Interviewer: The target is a plasmid stabilization protein from Planctomycetia, and the starting binder is a nanobody. Residue numbers simply count along each chain as shown.

Target: MKPTTLHEDAEAELCQALEYYAGQRPGLDGEFRREFEEALKRIRENPLTYAVEDDDGVRYCPLRRFPYTLVYVDLNDCVWVAAMAHQHRRPRYWAIRRPSV

Starting nanobody: QVQLQESGGGLVQAGGSLRLSCAVSGSIFSDALVGWYRQAPGKQREFVASITRGGGTFYRDSVKGRFTISRDNAKNTVYLQMNSLKPEDTAVYYCNAFNPFRWDTDGPESYWGQGTQVTVSS

The predicted pose of the binder on its target:
């Protein structure tokens, strides 16, 4: 099972979501984090679980109870997460992001 | 084996300051998302602050402007500078290291320290 890596901006988006849900009610950030971890496990165990929707190799793993999607690419050496995308962000706002070489 | 050790807690008067440290042993520090959480008696653990690999910082609203999180990658240590402390900041403070980049069969690694007590008297 190959490692997952998050783009710096995806990591910031995760932290921003955790901060937001911590401010909404006690424990909600923990629920969000659990769903994020479960989604990350799913794409690590089988990166092909979610189909490529465009011709750029990008796949989308939505969270169940939260309006966020893991935007990821299955690379040779890792599963690369380009974004923790909130459903209200502009489509493909993360498209400029690139994995570290 | 990764271990986290918090230090710097104690008793302080309202309006005072404390600096917490989280020393992370092991090889995963540079890739870890590190955060501080706190838990008061009878309450759920709550997020306080986090810092990304690139130095981006995030805070719960009630501590913004009073607390500062920072990291020293050469020392594998994350700090929480707590200024203008209030009695409601009284809690056990926990460091958490989360590293989704480490490969294993059980999923992402998440580690917690044992906690350091912060008590703010009025």
């Amino acid at each position: 099972m190959k490692p997952t890596t998050l783009h710096e901006d995806a990591e910031a988006e995760l932290c921003q979501a955790l901060e937001y849900y911590a401010g909404q009610r006690p424990g909600l950030d923990g629920e969000f984090r659990r769903e994020f971890e479960e989604a990350l496990k799913r794409i690590r165990e089988n990166p092909l679980t979610y189909a490529v929707e465009d011709d750029d190799g990008v796949r989308y793993c939505p969270l169940r109870r939260f309006p966020y999607t893991l935007v990821y690419v299955d690379l040779n050496d890792c599963v690369w997460v380009a974004a923790m995308a909130h459903q209200h962000r502009r489509p493909r706002y993360w498209a400029i992001r690139r994995p570290s070489v | 084996q990764v271990q986290l050790q918090e230090s710097g807690g104690g008793l302080v008067q309202a309006g005072g300051s404390l600096r917490l440290s989280c020393a992370v042993s092991g090889s995963i520090f540079s890739d870890a998302l590190v955060g501080w959480y706190r838990q008061a008696p009878g309450k759920q653990r709550e997020f306080v602050a986090s810092i990304t690999r690139g130095g981006g910082t995030f805070y719960r609203d009630s501590v913004k402007g009073r607390f500062t999180i920072s990291r020293d990658n050469a020392k594998n240590t994350v700090y929480l500078q707590m200024n203008s402390l209030k009695p409601e900041d009284t809690a056990v403070y926990y460091c958490n290291a989360f590293n989704p980049f480490r490969w294993d069969t059980d999923g992402p690694e998440s580690y917690w320290g044992q906690g350091t007590q912060v008590t703010v008297s009025s």

Structures and binding outcomes here are all computed, not measured, so experiments might show something different. The first variant makes two substitutions in the binder, F58I in CDR2 and F101S in CDR3. Which way does F58I/F101S shift affinity for the target?

Designer: Downward; affinity is predicted to drop, so the starting design stays as the template. Both substitutions remove an aromatic ring: isoleucine keeps position 58 greasy, while serine makes 101 small and polar. The template's placement on the target is too uncertain to say which contacts suffer, and the pair can't be split into separate effects.

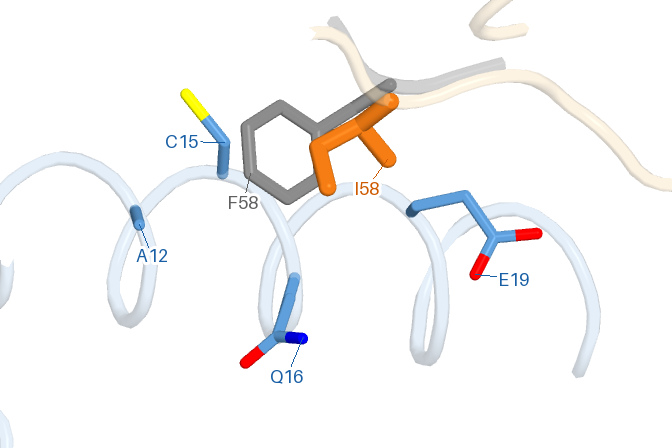
Close-up of F58I, with the old side chain in gray, the new one in orange and target residues A12, C15, Q16 and E19 in blue. Here and below, any dashes link polar atoms that lie close in one sampled model; the text follows the consensus of the predictions, so the two can differ.

Interviewer: Take F58H alone, then. The CDR2 phenylalanine becomes histidine, which is still a ring but a polar one. What happens to binding?

Designer: It deteriorates, according to the prediction, and the template is unchanged. Histidine is smaller than phenylalanine and much happier in water, so a greasy surface would probably reward it less. That is inference from chemistry only, because neither version has a dependable modelled position on the target.

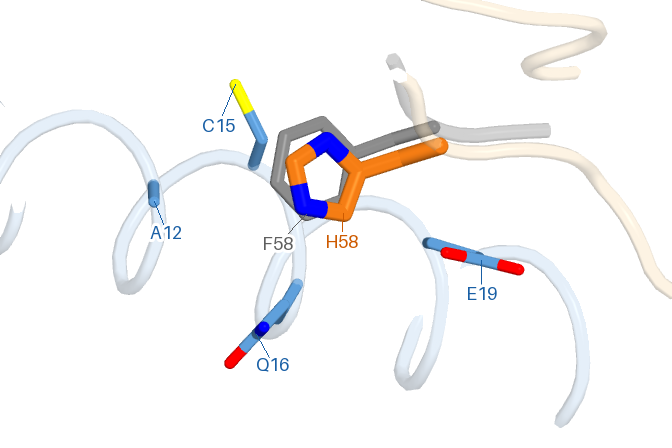
Close-up of F58H beside target residues A12, C15, Q16 and E19.

Interviewer: In CDR3, D106E keeps the negative charge and lengthens the side chain. What is the binding consequence?

Designer: Unaltered binding, as predicted, and the template stays as it was. The charge is the same and the side chain is only slightly longer, so a small effect is plausible. No trustworthy contact is modelled for either residue.

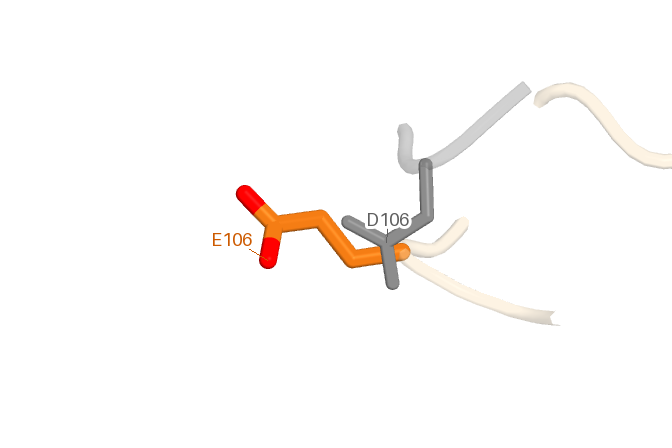
Close-up of D106E, with no target residue near enough to be drawn.

Interviewer: Back to position 58 with F58S, which swaps the ring for a small polar side chain. Would the binder bind better or worse?

Designer: Worse, by the prediction, so F58 remains in the template. Serine gives up nearly all of phenylalanine's greasy bulk, and that is the likeliest reason. The modelled placement is still too unsure to show which target residues would lose a partner.

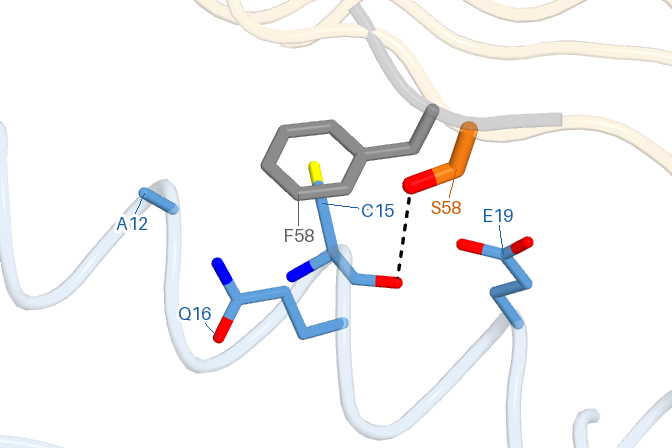
Close-up of F58S beside target residues A12, C15, Q16 and E19.

Interviewer: L33N is in CDR1, a greasy leucine replaced by a polar asparagine of similar size. If it were built, would it beat the template?

Designer: Probably not; it is expected to fall short, and L33 is kept. Size barely changes here, so the loss of greasy character is the natural suspect. The contacts can't confirm it, since neither residue is confidently placed.

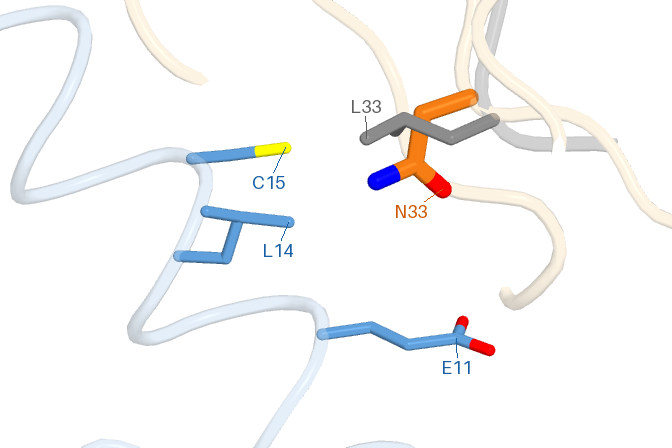
Close-up of L33N beside target residues E11, L14 and C15.

Interviewer: Y59F removes only a hydroxyl group from a CDR2 tyrosine. Which way does affinity move?

Designer: Neither direction; affinity is predicted to stay about the same, and the template keeps Y59. The ring remains and only the hydroxyl goes, which suggests that group isn't doing much for binding. No reliable contact is available to test the idea.

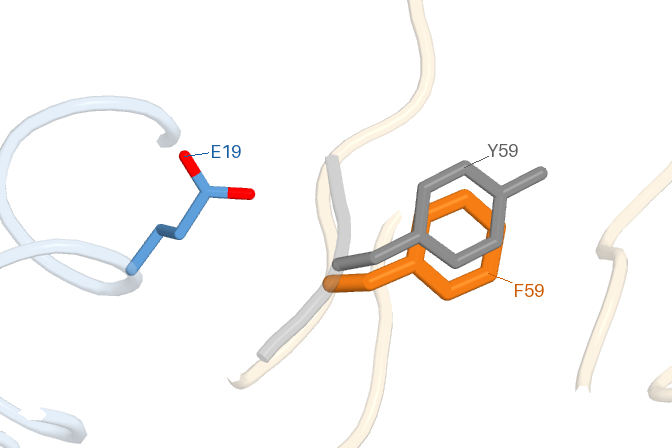
Close-up of Y59F beside target residue E19.

Interviewer: P100V, in CDR3, trades a rigid proline for a branched, greasy valine. What direction does binding take?

Designer: Upward: binding is predicted to improve, and V100 joins the template. The proline had no dependable contact, whereas the valine is modelled against the target's L6. One greasy side chain resting on another is a sensible match, and it probably contributes to the gain.

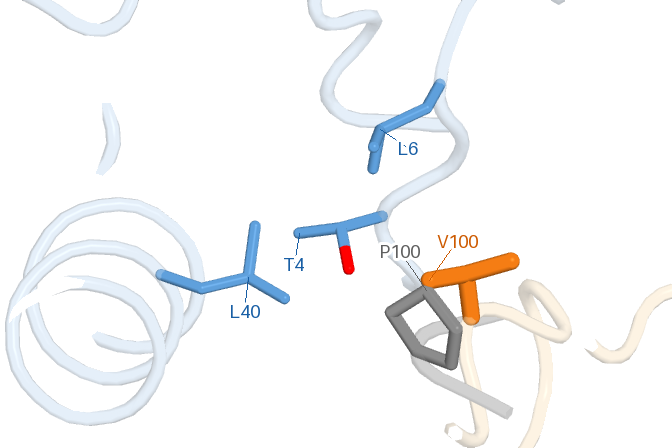
Close-up of P100V beside target residues T4, L6 and L40.

Interviewer: With V100 in place, F98W enlarges another CDR3 aromatic. What does it do to binding?

Designer: Binding is strongly enhanced in the prediction, and W98 enters the template. F98 already lies against the target's R33, F36 and E37. W98 keeps those neighbors, reaches L14 as well and forms a hydrogen bond to E37. Tryptophan offers a larger greasy surface plus a polar N–H, which likely suits this mixed patch. The surroundings shift too: F58 now rests on E19 and V100 on L14, while T52 and R53 give up contacts with E11.

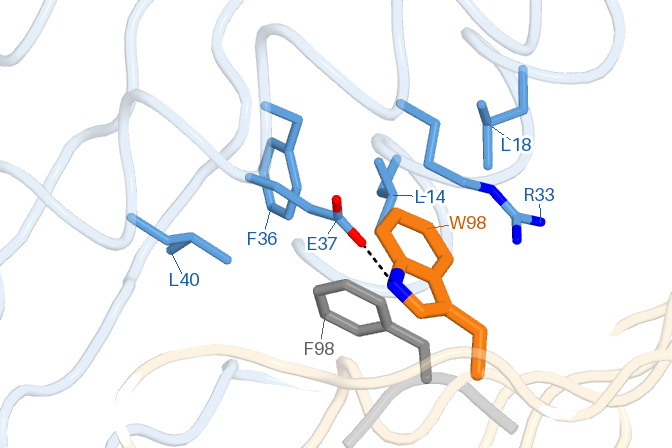
Close-up of F98W beside target residues L14, L18, R33, F36, E37 and L40.

Interviewer: Now a pair, Y59F in CDR2 with P108R in CDR3. Does the binder bind better or worse?

Designer: Worse, apparently, by the prediction, and neither substitution is kept. Position 59 makes its backbone hydrogen bond to E19 whether it is tyrosine or phenylalanine. At 108, proline sits against E37 and L40, and arginine keeps no steady contact there. V100 also lets go of L14, and F101 loses its backbone hydrogen bonds to T5 and L6. Suspicion falls on P108R, but the two were not separated in this template.

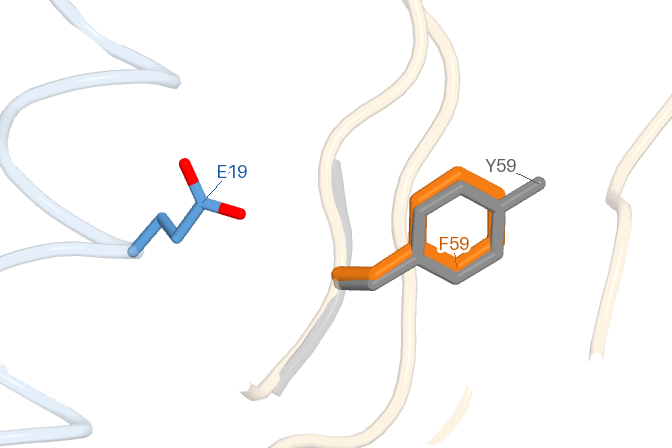
Close-up of Y59F beside target residue E19.

Interviewer: F101Y adds a hydroxyl to a CDR3 phenylalanine. Would this variant beat the template?

Designer: Probably not; it is predicted to fall short, so F101 stays. In the template, F101 pairs through its backbone with L6 and T5 and packs against E11 and C15. Y101 gains a hydrogen bond to E11 but loses the backbone pairing and C15. Nearby, W103 also loses its backbone bond to T4. The added polar group probably doesn't repay that disruption.

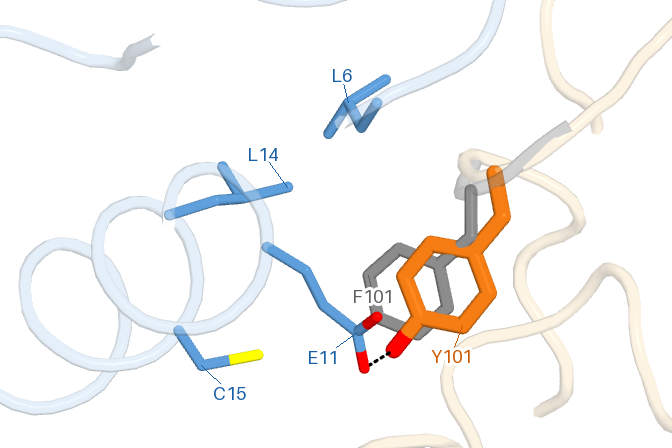
Close-up of F101Y beside target residues L6, E11, L14 and C15.

Interviewer: D104W, also in CDR3, replaces a small acidic residue with a large aromatic one. Which way does affinity shift?

Designer: Neither way; it is predicted to be about level, and D104 is retained. Both residues lie against P3 and make a backbone hydrogen bond to R44. Around them, W103 picks up L6 and gives up R44. With the main contacts preserved, the extra bulk seems to find little new to hold.

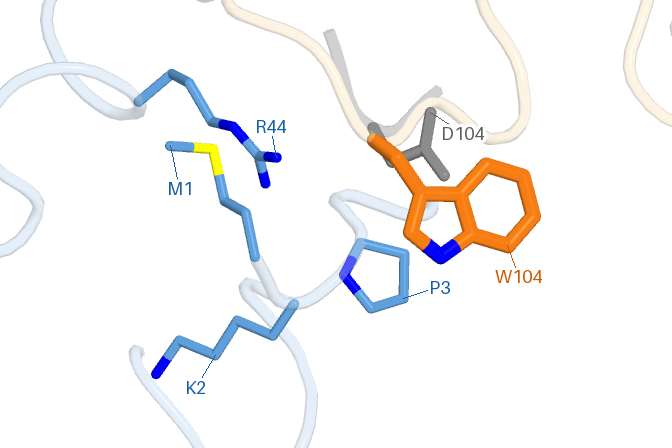
Close-up of D104W beside target residues M1, K2, P3 and R44.

Interviewer: F58I returns, this time alone and with V100 and W98 present. What direction does binding take?

Designer: Sharply downward, by the prediction, and F58 stays in the template. Phenylalanine covers A12, C15, Q16 and E19; isoleucine holds only C15 and E19. R53 also loses its hydrogen bond to the backbone of L6 and its packing on E11. K64 gains a salt bridge with E19, which evidently doesn't compensate. Isoleucine is just as greasy, so the missing breadth of the ring is the likely problem.

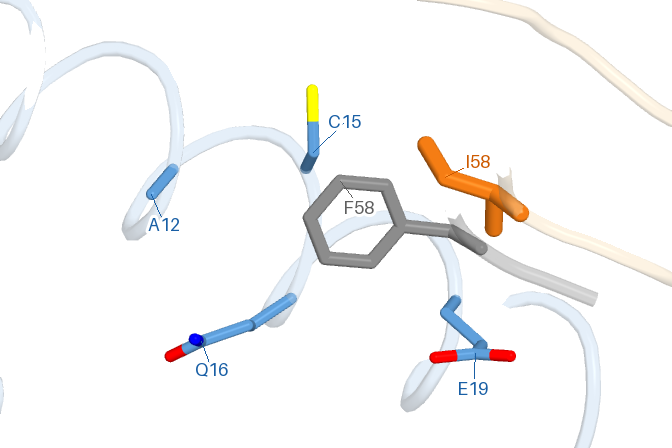
Close-up of F58I in the current template, beside target residues A12, C15, Q16 and E19.

Interviewer: D106F puts a greasy ring where CDR3 has an acid. What is the consequence for binding?

Designer: Binding is predicted to be unaltered, so D106 stays. The aspartate only grazes K41 and R44, while the phenylalanine settles against M1 instead. K64 gains a salt bridge with E19, but S110 loses its hydrogen bond to R33. Gains and losses seem to offset each other, suggesting this position has little influence.

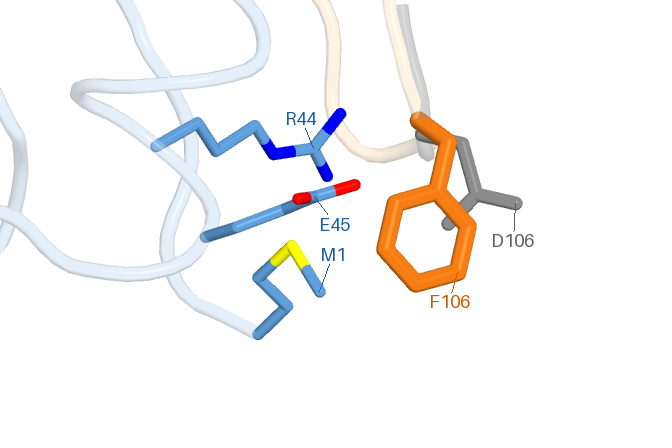
Close-up of D106F beside target residues M1, R44 and E45.

Interviewer: The next variant pairs L33W in CDR1 with W98F in CDR3, so one tryptophan arrives as another leaves. Is the binder better or worse for it?

Designer: Much worse, in the prediction, and the template keeps L33 and W98. W33 does cover more than leucine, touching E11 and L18 as well as C15. F98, however, loses L14, R33 and E37, including the hydrogen bond, and holds F36 and L40 instead. The whole modelled pose shifts. Losing W98 fits the large gain it brought earlier, though the pair doesn't show how much L33W adds to the damage.

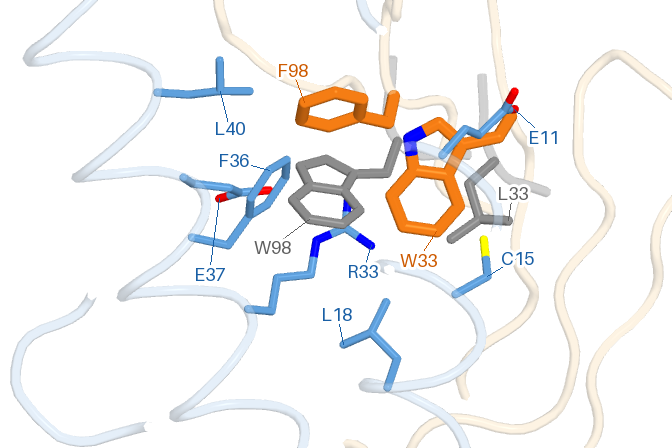
Close-up of L33W and W98F beside target residues E11, C15, L18, R33, F36, E37 and L40.

Interviewer: G56R gives a bare glycine in CDR2 a long, positively charged side chain. Would it beat the template?

Designer: Most likely, yes; the prediction favors it, and R56 joins the template. Glycine has no steady contact, while arginine comes within light reach of D9 and A12. Its positive charge near acidic D9 probably helps. The rest is mixed: T52 and R53 regain E11, but Y59 loses its backbone bond to E19 and V100 leaves L14. The contacts explain the gain only in part.

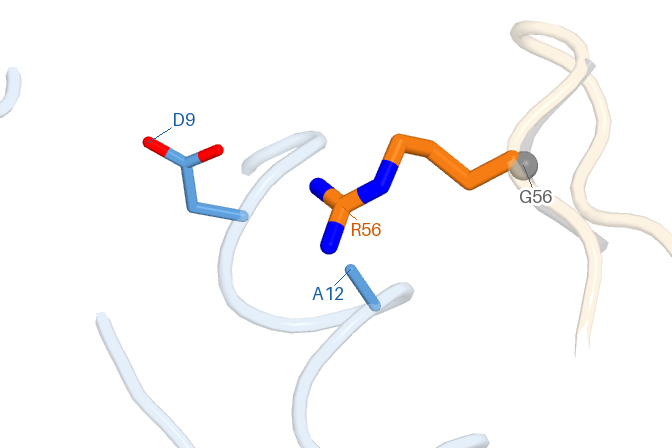
Close-up of G56R beside target residues D9 and A12.

Interviewer: N96W is at the start of CDR3, a polar asparagine turned into a bulky aromatic. Which way does affinity go?

Designer: Downward; affinity is predicted to drop, and N96 is kept. Asparagine has a hydrogen bond to R33, which tryptophan replaces with packing against the same residue. W98 gains L18 and V100 regains L14, yet T52 and R53 lose E11 and F101 loses L6. A compact polar partner for R33 seems preferable to a bulky one.

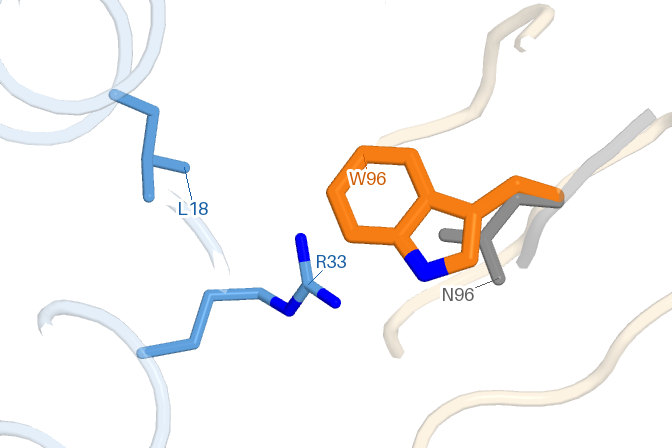
Close-up of N96W beside target residues L18 and R33.

Interviewer: F58L in CDR2 comes together with S110R in CDR3. What happens to binding?

Designer: It deteriorates badly in the prediction, and the template is unchanged. F58 loses its place over A12, C15, Q16 and E19, and neither new residue has a dependable position. S110 lies at the edge of R33, so an arginine there could bring like charges together. Either substitution could be responsible, and the pair can't settle it.

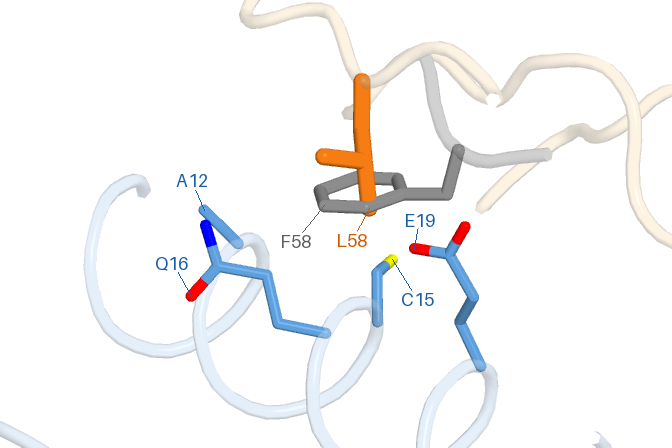
Close-up of F58L beside target residues A12, C15, Q16 and E19.

Interviewer: F58R gives position 58 a positive charge with E19 close by. What is the binding consequence?

Designer: Greatly reduced binding, as predicted, so F58 stays. The arginine does form a salt bridge with E19 and still touches C15 and Q16, but A12 is lost. R53 gives up its backbone bond to E11, and F101 its packing on L6. One salt bridge probably can't replace a greasy ring in this spot.

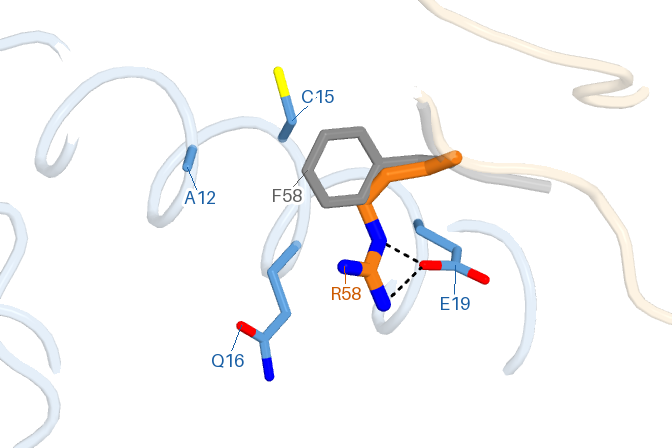
Close-up of F58R beside target residues A12, C15, Q16 and E19.

Interviewer: In CDR3, F101L is joined by E109Y. Does the binder do better or worse?

Designer: Better, by the prediction, and both substitutions enter the template. L101 still packs on E11 and now pairs backbone to backbone with L6, where phenylalanine had packed. R53 regains its hydrogen bond to the L6 backbone, and Y59 its backbone bond to E19, although W103 loses one to R44. Position 109 has no steady contact before or after. Leucine may simply fit more easily, but the pair leaves the credit unassigned.

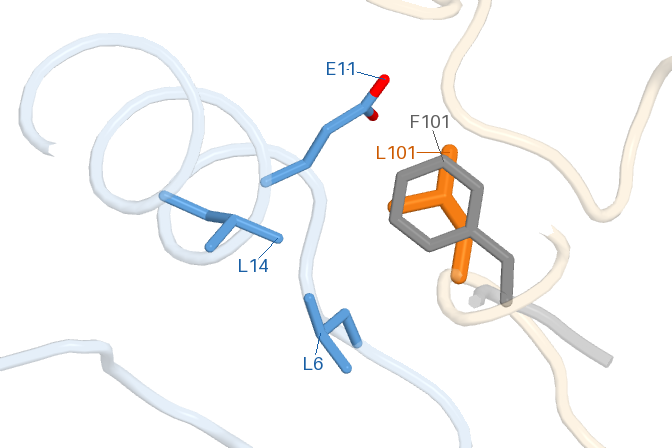
Close-up of F101L beside target residues L6, E11 and L14.

Interviewer: Which design stands as the best overall, and what is its sequence?

Designer: It is this last template, carrying G56R, F98W, P100V, F101L and E109Y. It is predicted to bind far better than the starting design, with a confidently modelled interface.

Best design: QVQLQESGGGLVQAGGSLRLSCAVSGSIFSDALVGWYRQAPGKQREFVASITRGGRTFYRDSVKGRFTISRDNAKNTVYLQMNSLKPEDTAVYYCNAWNVLRWDTDGPYSYWGQGTQVTVSS

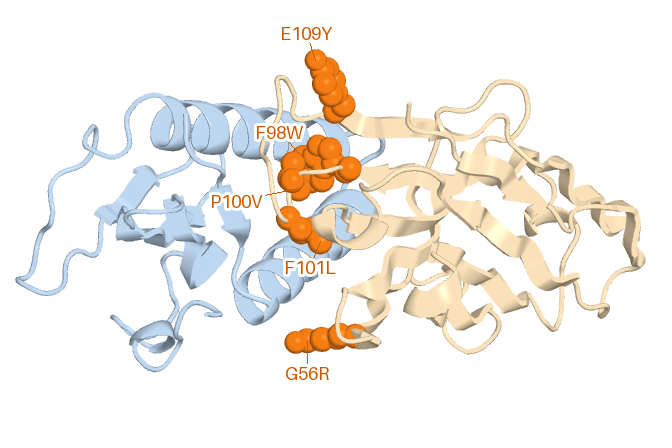
The whole complex, target in pale blue and binder in pale orange, with side chains that differ from the start shown as orange spheres.

Interviewer: So what does this target want from a binder?

Designer: The predictions favor broad, greasy side chains on its helices, with polar groups placed around them. Position 58 is the clearest case. It wants phenylalanine, over A12, C15, Q16 and E19. Histidine, serine, isoleucine and arginine each do worse alone, and leucine fails in company with S110R.

Position 98 wants tryptophan, which packs among L14, R33, F36 and E37 and hydrogen-bonds to E37. Position 100 favors valine over proline, and in the best design it rests on F36 and L40. At 101, leucine is promising, though it arrived with E109Y; tyrosine does worse, as does serine alongside F58I.

Position 33 should stay greasy, since asparagine does worse; tryptophan there was tried only with W98F, so it remains an open question. Position 96 suits a small polar residue that can hydrogen-bond to R33. Arginine at 56 is favored near D9 and A12.

Charge works best as a supplement. In the best design, R53 and K64 form salt bridges with E11 and E19, but F58R shows that such a bridge is a poor trade for the central ring. Arginine at 108 or 110 looks risky, with the doubt that each was tested only in a pair. Positions 104 and 106 tolerate change with little predicted effect, as does 59 when changed to phenylalanine, so they are weaker places to look for gains.